The target is an Hpt domain-containing protein from Micrococcaceae.

Target sequence: MHLVGFGTKLDTAPIRKLAEDLSAEAALRFVDDYLGMLPGRLKRILRAVDQEDAKVALDALLSLRVTSSMSGALDTAASCRELESLVRAGHFAQARAEATRLSTELHYLQDAAPDVLQRARDELSRTSWN

Starting nanobody, numbered sequentially rather than by an antibody scheme: QVKLEESGGGLVQAGRSLRLSCAASEHLFGYIFVGWFRQAPGKERESVAVIYTSFGATSYADSVKGRFTISRDNAKKTLYLQMNSLKPEDTAVYYCAADGRGPNDHISWGQGTQVTVSS

Backbone model:
Amino acid sequence: MHLVGFGTKLDTAPIRKLAEDLSAEAALRFVDDYLGMLPGRLKRILRAVDQEDAKVALDALLSLRVTSSMSGALDTAASCRELESLVRAGHFAQARAEATRLSTELHYLQDAAPDVLQRARDELSRTSWN
Amino acid sequence: QVKLEESGGGLVQAGRSLRLSCAASEHLFGYIFVGWFRQAPGKERESVAVIYTSFGATSYADSVKGRFTISRDNAKKTLYLQMNSLKPEDTAVYYCAADGRGPNDHISWGQGTQVTVSS
Repeated sequence: MHLVGFGTKLDTAPIRKLAEDLSAEAALRFVDDYLGMLPGRLKRILRAVDQEDAKVALDALLSLRVTSSMSGALDTAASCRELESLVRAGHFAQARAEATRLSTELHYLQDAAPDVLQRARDELSRTSWN
Repeated sequence: QVKLEESGGGLVQAGRSLRLSCAASEHLFGYIFVGWFRQAPGKERESVAVIYTSFGATSYADSVKGRFTISRDNAKKTLYLQMNSLKPEDTAVYYCAADGRGPNDHISWGQGTQVTVSS
């Protein structure tokens, strides 16, 4: 089962494991923190790629990849790996196009954050309803 | 701007244990995550063990689950990685990292400590 994200989906398995290990509330706050950090990280990625600053671009991409993996945004994490490869190869025109596409897709996720959090809350609470 | 300094690396035989420490110049409470990464020659840097600071949630690479344990001592501003049952494939430079929350913040990295595991 996936939480809806506009061309980028959140896999619930990592989130369910976190909820089982700590609490559903902690898992939801983790997703909320992830969604809240996206604008800043995307802005930094886009700027660094546009400026062809490989060091800053790779740092920002690694940050997004790690937090995406932890949040279950596995397609986003995979996109970050592709971008890292392009940046390392010096293919900044391609990296710019891919980063722009990713940013557009994740902006829809950011705009839908309240709905995503509500759906996650509903999904996690169903197993405790008796 | 936090400074991170790793220690505890070295050469060890497979099956043995090693404990890495990372001393931080300031408290790590305001960071998104703190953790250990590693990079073997010719490979990309990979996540090993990470603590999400807001809730203490931990994540481990599949290859180290059950063998490695991340922990922290906030009073000492120190992050630890206990590495048990070491394997040759654990050979890498190990880095301590702290990821900032701000839009212009960067991951702070230590200089790295070499861990070499011999068969």

All structures and binding effects described here were predicted by a model, not measured in a laboratory.

## Step 1: Y52S/F55W/I107H

In the starting template, CDR2's Y52 lay against target F30 and M70 and hydrogen-bonded to D33, while F55 covered target A26 and R29. CDR3's I107 met target D59, L62 and S63. With all three replaced, the modelled interaction got much weaker. The nanobody could not be placed reliably, leaving no contacts to interpret.

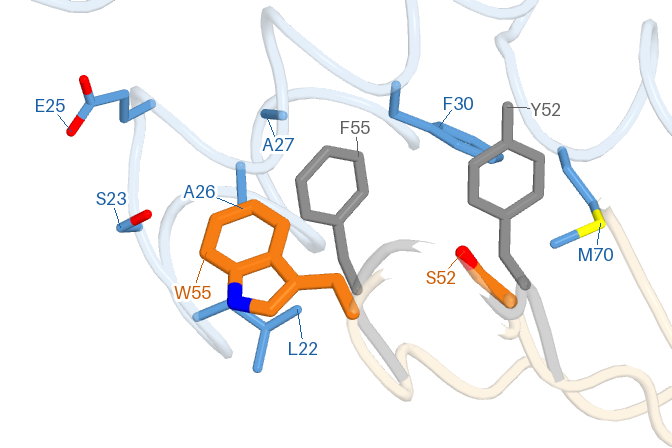
F55W and Y52S overlaid on the template's pose near target A26, F30 and M70, with old side chains gray, new ones orange and target residues blue. The close-ups each come from a single predicted structure, whose polar contacts are dashed; the text follows the consensus of the predictions, so the two can differ.

## Step 2: I32W/A57Y/H106W/I107H

CDR1's I32 rested on target M37, CDR2's A57 grazed target L18 and L22, and CDR3's H106 and I107 covered target V56, D59, L62 and S63. The variant came out behind in the prediction. In a shifted pose, W32 spread across target F30, D33, Y34, M37 and T67, and Y57 reached target L22. However, W106 found no stable partner and H107 retained only target S63, so the added bulk may have cost CDR3 its seating.

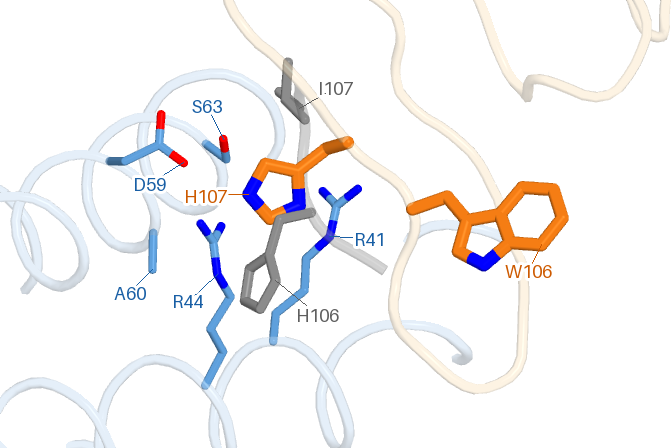
I107H and H106W near target D59 and S63, with the template superposed on the new pose.

## Step 3: F33H/F55Y/S59G

CDR1's F33 sat on target V66 and T67, F55 on target A26 and R29, and CDR2's S59 on target M70. By the model, this variant was far less likely to bind. No dependable pose emerged, and the cause could not be assigned to any one substitution.

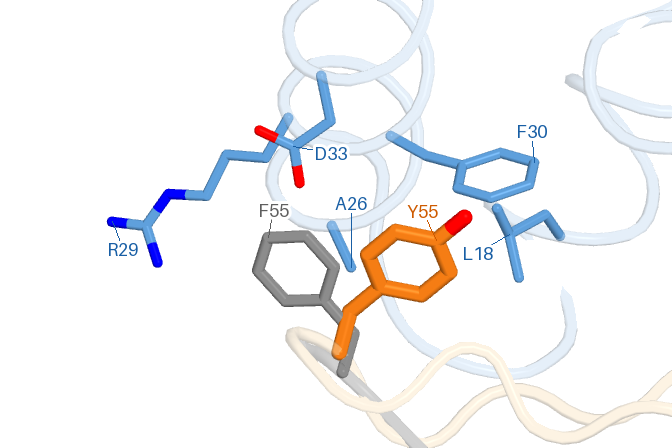
F55Y overlaid on the template's pose beside target R29, F30 and D33.

## Step 4: F55T/D99I/N104R

F55 leaned on target A26 and R29. In CDR3, D99 formed a salt bridge with target R41 and a hydrogen bond with S63, while N104 brushed target R44. The modelled interface deteriorated. The nanobody docked differently, with I99 on target F30 and M70 and neither T55 nor R104 steadily engaged. Losing both a ring and a charged contact plausibly undermined the original orientation.

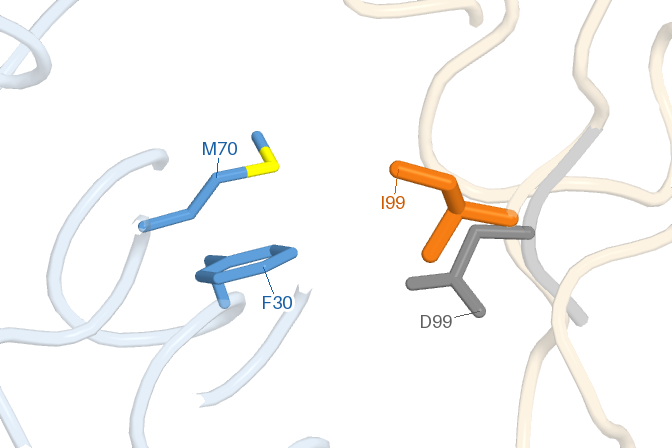
D99I beside target F30 and M70, with the template superposed on the new pose.

## Step 5: A57V

The methyl group of CDR2's A57 only just reached target L18 and L22. Valine was predicted to improve binding, and this variant became the template. V57 settled against target L22 and M70, probably filling hydrophobic space that alanine had left open.

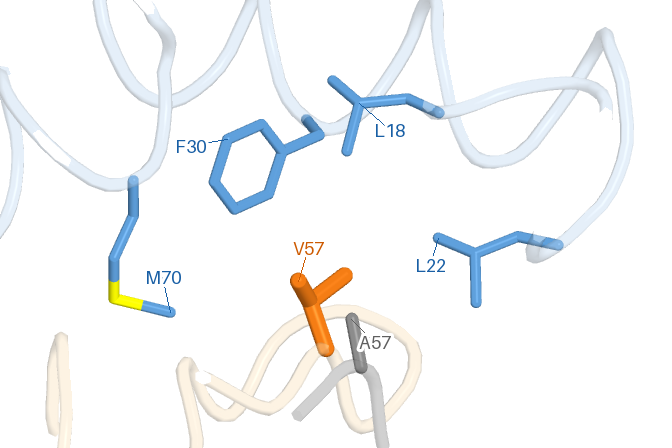
A57V among target L18, L22, F30 and M70.

## Step 6: F33I/R101L/N104F

F33 contacted target V66 and T67, CDR3's R101 paired with target D33, and N104 skimmed target R44. The variant fell far behind in the prediction. The pose moved, taking I33 to target F30 and M70 and L101 to target F30, D33 and M37, with F104 unengaged. These new contacts apparently could not replace the salt bridge and the lost packing of framework F37 against target L62.

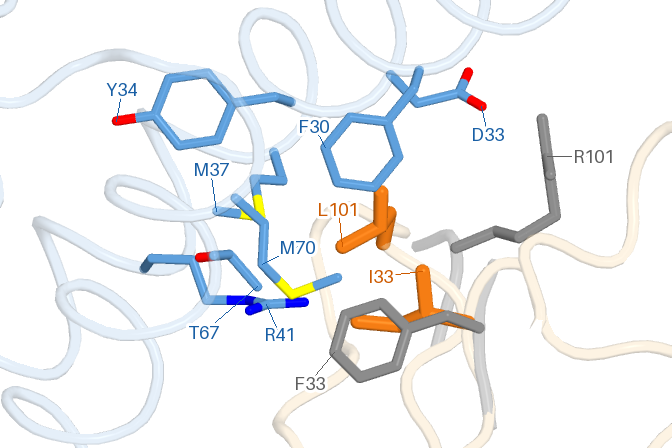
R101L and F33I near target F30, D33 and M70, with the template superposed on the new pose.

## Step 7: I32E/Y52H/F55Y/N104D

I32 touched target M37, Y52 target F30 and M70, and F55 target A26 and R29, while N104 lay at the edge of target R44. The modelled interaction got stronger, and all four substitutions were carried forward.

E32 formed a salt bridge with target R41, H52 kept the tyrosine's packing partners, and Y55 lay against target R29 and F30 while hydrogen-bonding to D33. D104 remained peripheral. The new polar pairings may have outweighed the salt bridges that binder D99 and R101 lost. F55Y had also appeared in step 3, so it was no guarantee by itself.

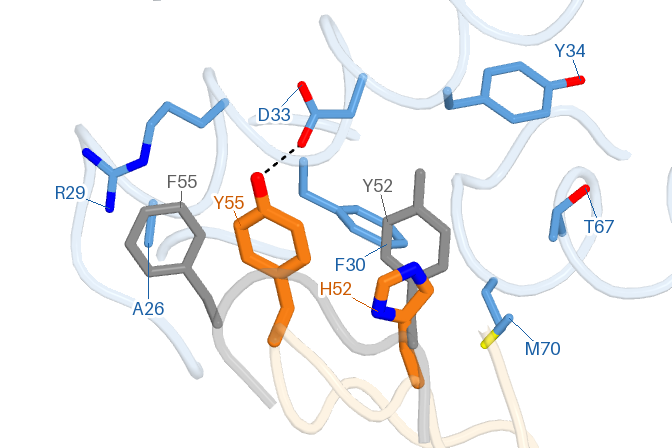
F55Y and Y52H beside target R29, F30, D33 and M70.

## Step 8: V50N/H52T/P103E/D105E

In CDR2, V50 met target V66 and H52 met target F30 and M70. In CDR3, P103 grazed target R44, which hydrogen-bonded to the backbone of binder D105. The set was predicted to impair binding severely. N50, T52 and E105 kept those partners, and E103 paired with target K43, but E32 lost its bridge to target R41. Small polar side chains were perhaps poor cover for the hydrophobic surface under CDR2.

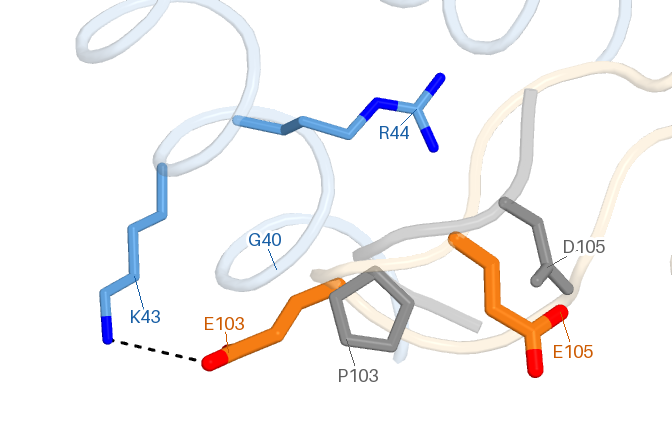
P103E and D105E near target G40, K43 and R44.

## Step 9: Y55A/S59T/D105K

Y55 engaged target R29, F30 and D33, S59 lightly touched target S69 and M70, and D105's backbone held target R44. The modelled interface deteriorated sharply. T59 reached target M70 and K105 preserved the backbone bond, but A55 merely brushed target L22. Removing the tyrosine's ring and hydroxyl seemed the likeliest cause.

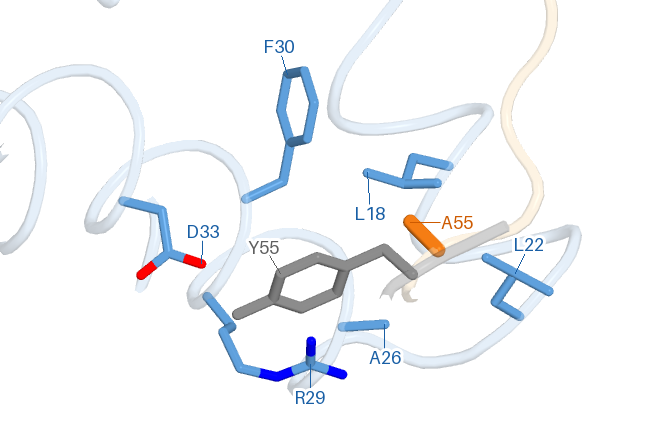
Y55A near target L22, R29, F30 and D33.

## Step 10: F33N/V50Y/S59W/R101W

F33 spanned target S63, V66, T67 and M70, with V50 also on target V66. S59 had only glancing contact with target S69 and M70, as did R101 with target M37. Predicted binding was essentially unchanged, and the template was retained. N33 kept target V66 and M70, Y50 covered both and hydrogen-bonded to target R65, W59 met target S69, and W101 stayed free. The larger CDR2 residues may have compensated for the ring lost from CDR1.

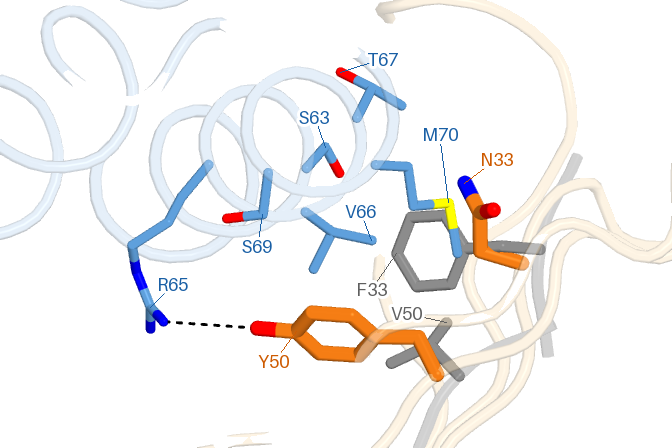
F33N and V50Y around target R65, V66 and M70.

## Step 11: F33T/Y55L/R101G

F33 covered the target helix around V66, Y55 held target R29, F30 and D33, and R101 scarcely reached target M37. This variant was less likely to bind, by the model. T33 only grazed target T67, L55 kept the packing without the hydrogen bond, and G101 made marginal contacts. New salt bridges from CDR3 to target R44 and R47 apparently did not make up for the missing rings.

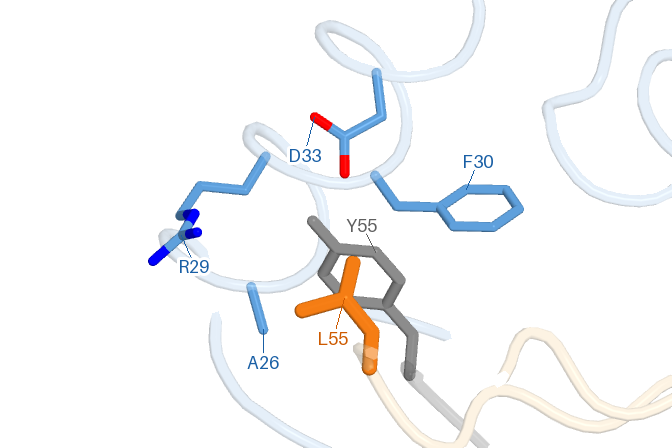
Y55L beside target R29, F30 and D33.

## Step 12: F33Y/V57F/D99K/P103D

F33 lay across target S63, V66, T67 and M70, and V57 nestled among target L18, L22, F30 and M70. D99 hydrogen-bonded to target S63, and P103 skirted target R44. The modelled interaction became far weaker. F57 and D103 kept their predecessors' neighbours, but Y33 lost target T67 and M70, and K99 brought a positive charge close to target R41. Repulsion and reduced packing could both have contributed.

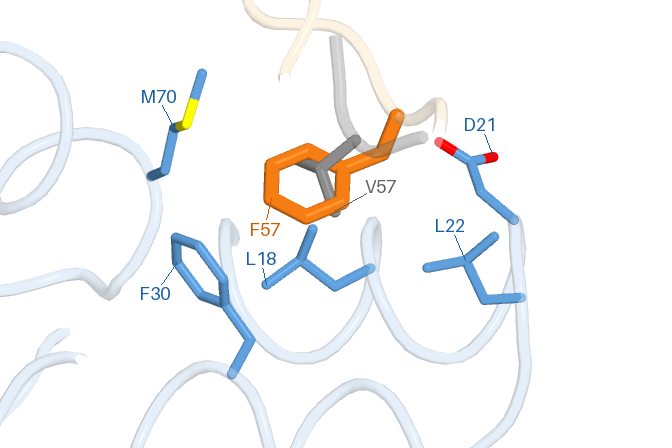
V57F among target L18, L22, F30 and M70.

## Step 13: I107V

CDR3's I107 rested against target L62. Valine came out about level in the prediction and was not adopted. V107 contacted target L62 and D59, with a backbone hydrogen bond to the latter, suggesting that isoleucine's extra carbon was dispensable.

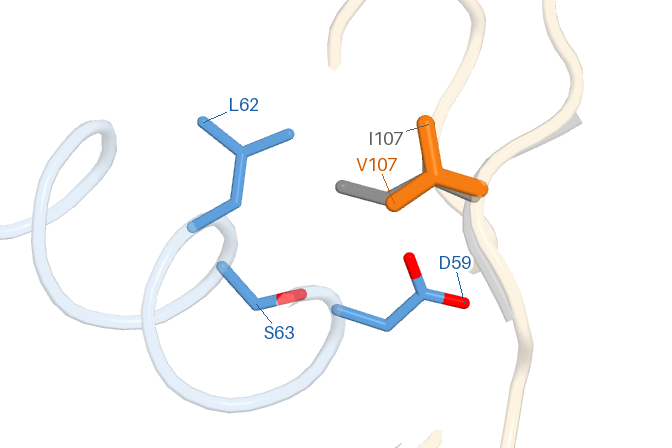
I107V beside target D59, L62 and S63.

## Step 14: I51Y/Y55V/H106K

CDR2's I51 just reached target M70, Y55 engaged target R29, F30 and D33, and H106 sat loosely by target R44, V56 and D59. The model made binding much less likely. In a displaced pose, Y51 had no lasting contact, V55 met target A26 and R29, and K106 lay against target R44, while E32 lost target R41. The missing tyrosine and the lysine facing an arginine were both plausible causes.

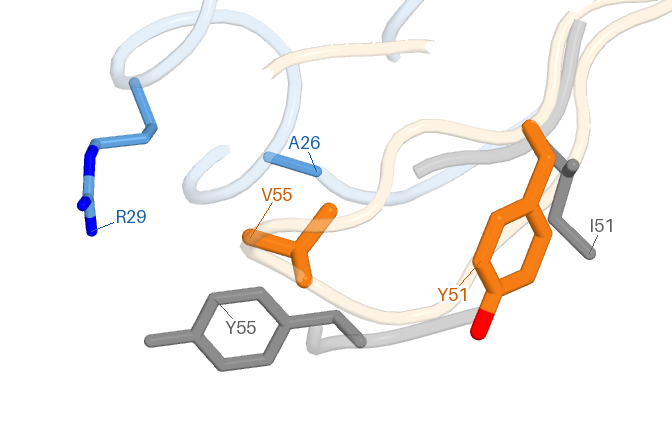
Y55V and I51Y with target A26 and R29, the template superposed on the new pose.

## Step 15: G30N/D99A/H106T

CDR1's G30 had no regular partner, D99 hydrogen-bonded to target S63, and H106 skimmed target R44, V56 and D59. The variant came out ahead in the prediction and became the template. N30 remained unengaged, and A99 and T106 touched the target only lightly, so their contacts did not explain the gain.

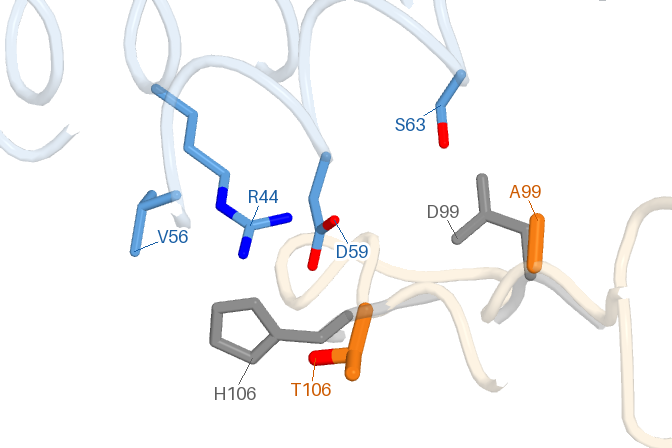
H106T and D99A near target R44, D59 and S63.

## Step 16: Y55L/V57T/D104E

Y55 held target R29, F30 and D33, and V57 sat among target L18, L22, F30 and M70. D104 by now made both a salt bridge and a backbone hydrogen bond with target R44. The modelled interface deteriorated greatly. L55 met target L22 and F30 without bonding to D33, T57 lost target F30 and M70, and E104 gave up both bonds to target R44. Similar shape or identical charge was apparently not enough to preserve the fit.

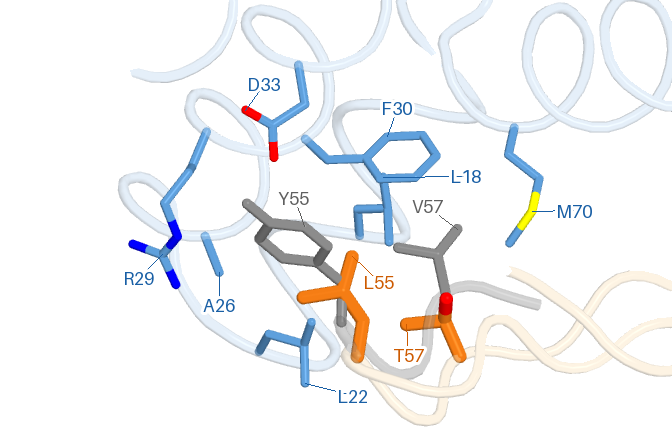
Y55L and V57T near target L18, L22, F30 and D33.

## Step 17: H52N/Y55K/V57L/R101K

H52, Y55 and V57 surrounded target F30, while R101 had no consistent contact. Replacing them was predicted to impair binding heavily. N52 and L57 still reached target F30 and M70, and K101 stayed free, but K55 kept only target F30 and formed no salt bridge with D33. A flexible lysine probably could not stand in for the tyrosine.

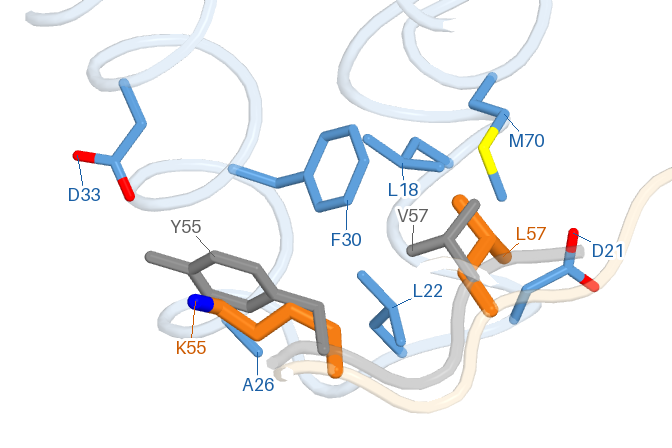
V57L and Y55K near target L18, F30, D33 and M70.

## Step 18: E32I/T53V/A99V/D104N

E32 and D104 formed salt bridges with target R41 and R44, respectively. A99 grazed target S63, and CDR2's T53 had no stable partner. The variant ended far behind in the prediction, and its position on the target was uncertain. Removing both acids was a reasonable suspect, though there were no contacts to confirm it.

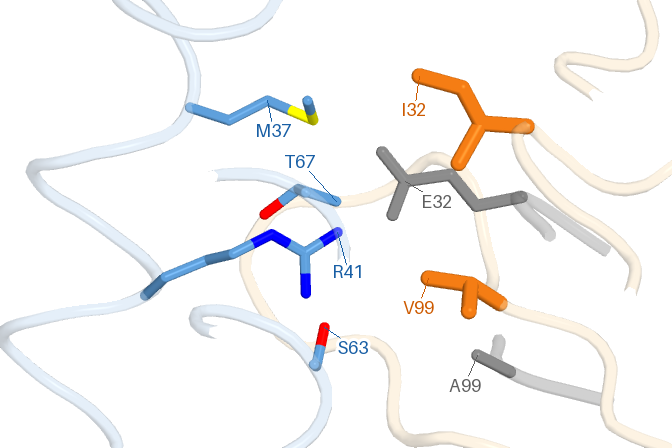
E32I and A99V overlaid on the template's pose near target M37, R41 and S63.

## The final design

The step 15 design was the best overall, with a far stronger modelled interaction than the start and a confidently predicted interface. It carried G30N/I32E/Y52H/F55Y/A57V/D99A/N104D/H106T.

Final sequence: QVKLEESGGGLVQAGRSLRLSCAASEHLFNYEFVGWFRQAPGKERESVAVIHTSYGVTSYADSVKGRFTISRDNAKKTLYLQMNSLKPEDTAVYYCAAAGRGPDDTISWGQGTQVTVSS

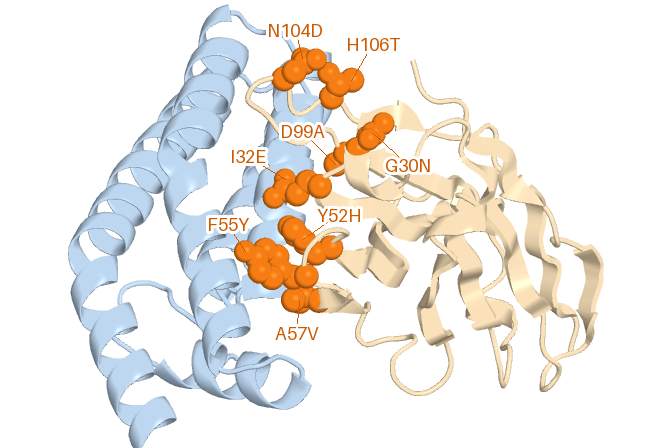
The final complex, with the target pale blue, the nanobody pale orange and side chains that differ from the start as orange spheres.

## What this target wants

The predictions favored close coverage of the target's hydrophobic L18, L22, F30 and M70 by CDR2. Valine at binder position 57 was the only gain isolated by a single substitution. Beside it, they favored a ring at 52 and a tyrosine at 55, able to cover target F30 while hydrogen-bonding to D33.

Along the target helix from D59 to T67, binder F33, V50 and I107, with framework F37 and W109, supplied hydrophobic packing. Valine served about equally at 107, and losing F33 was tolerated only in the variant that included Y50 and W59. The target's arginines were best met by acids: binder E32 for R41, binder D104 for R44, helped by the backbone of D105, and framework E44 for R88.

The cautions came from combined substitutions and are less certain. The predictions disfavored a non-aromatic residue at binder position 55, small polar residues at 50, 52 or 57, lysine at 99 or 106 beside the target's arginines, and removal of the acids at 32 and 104.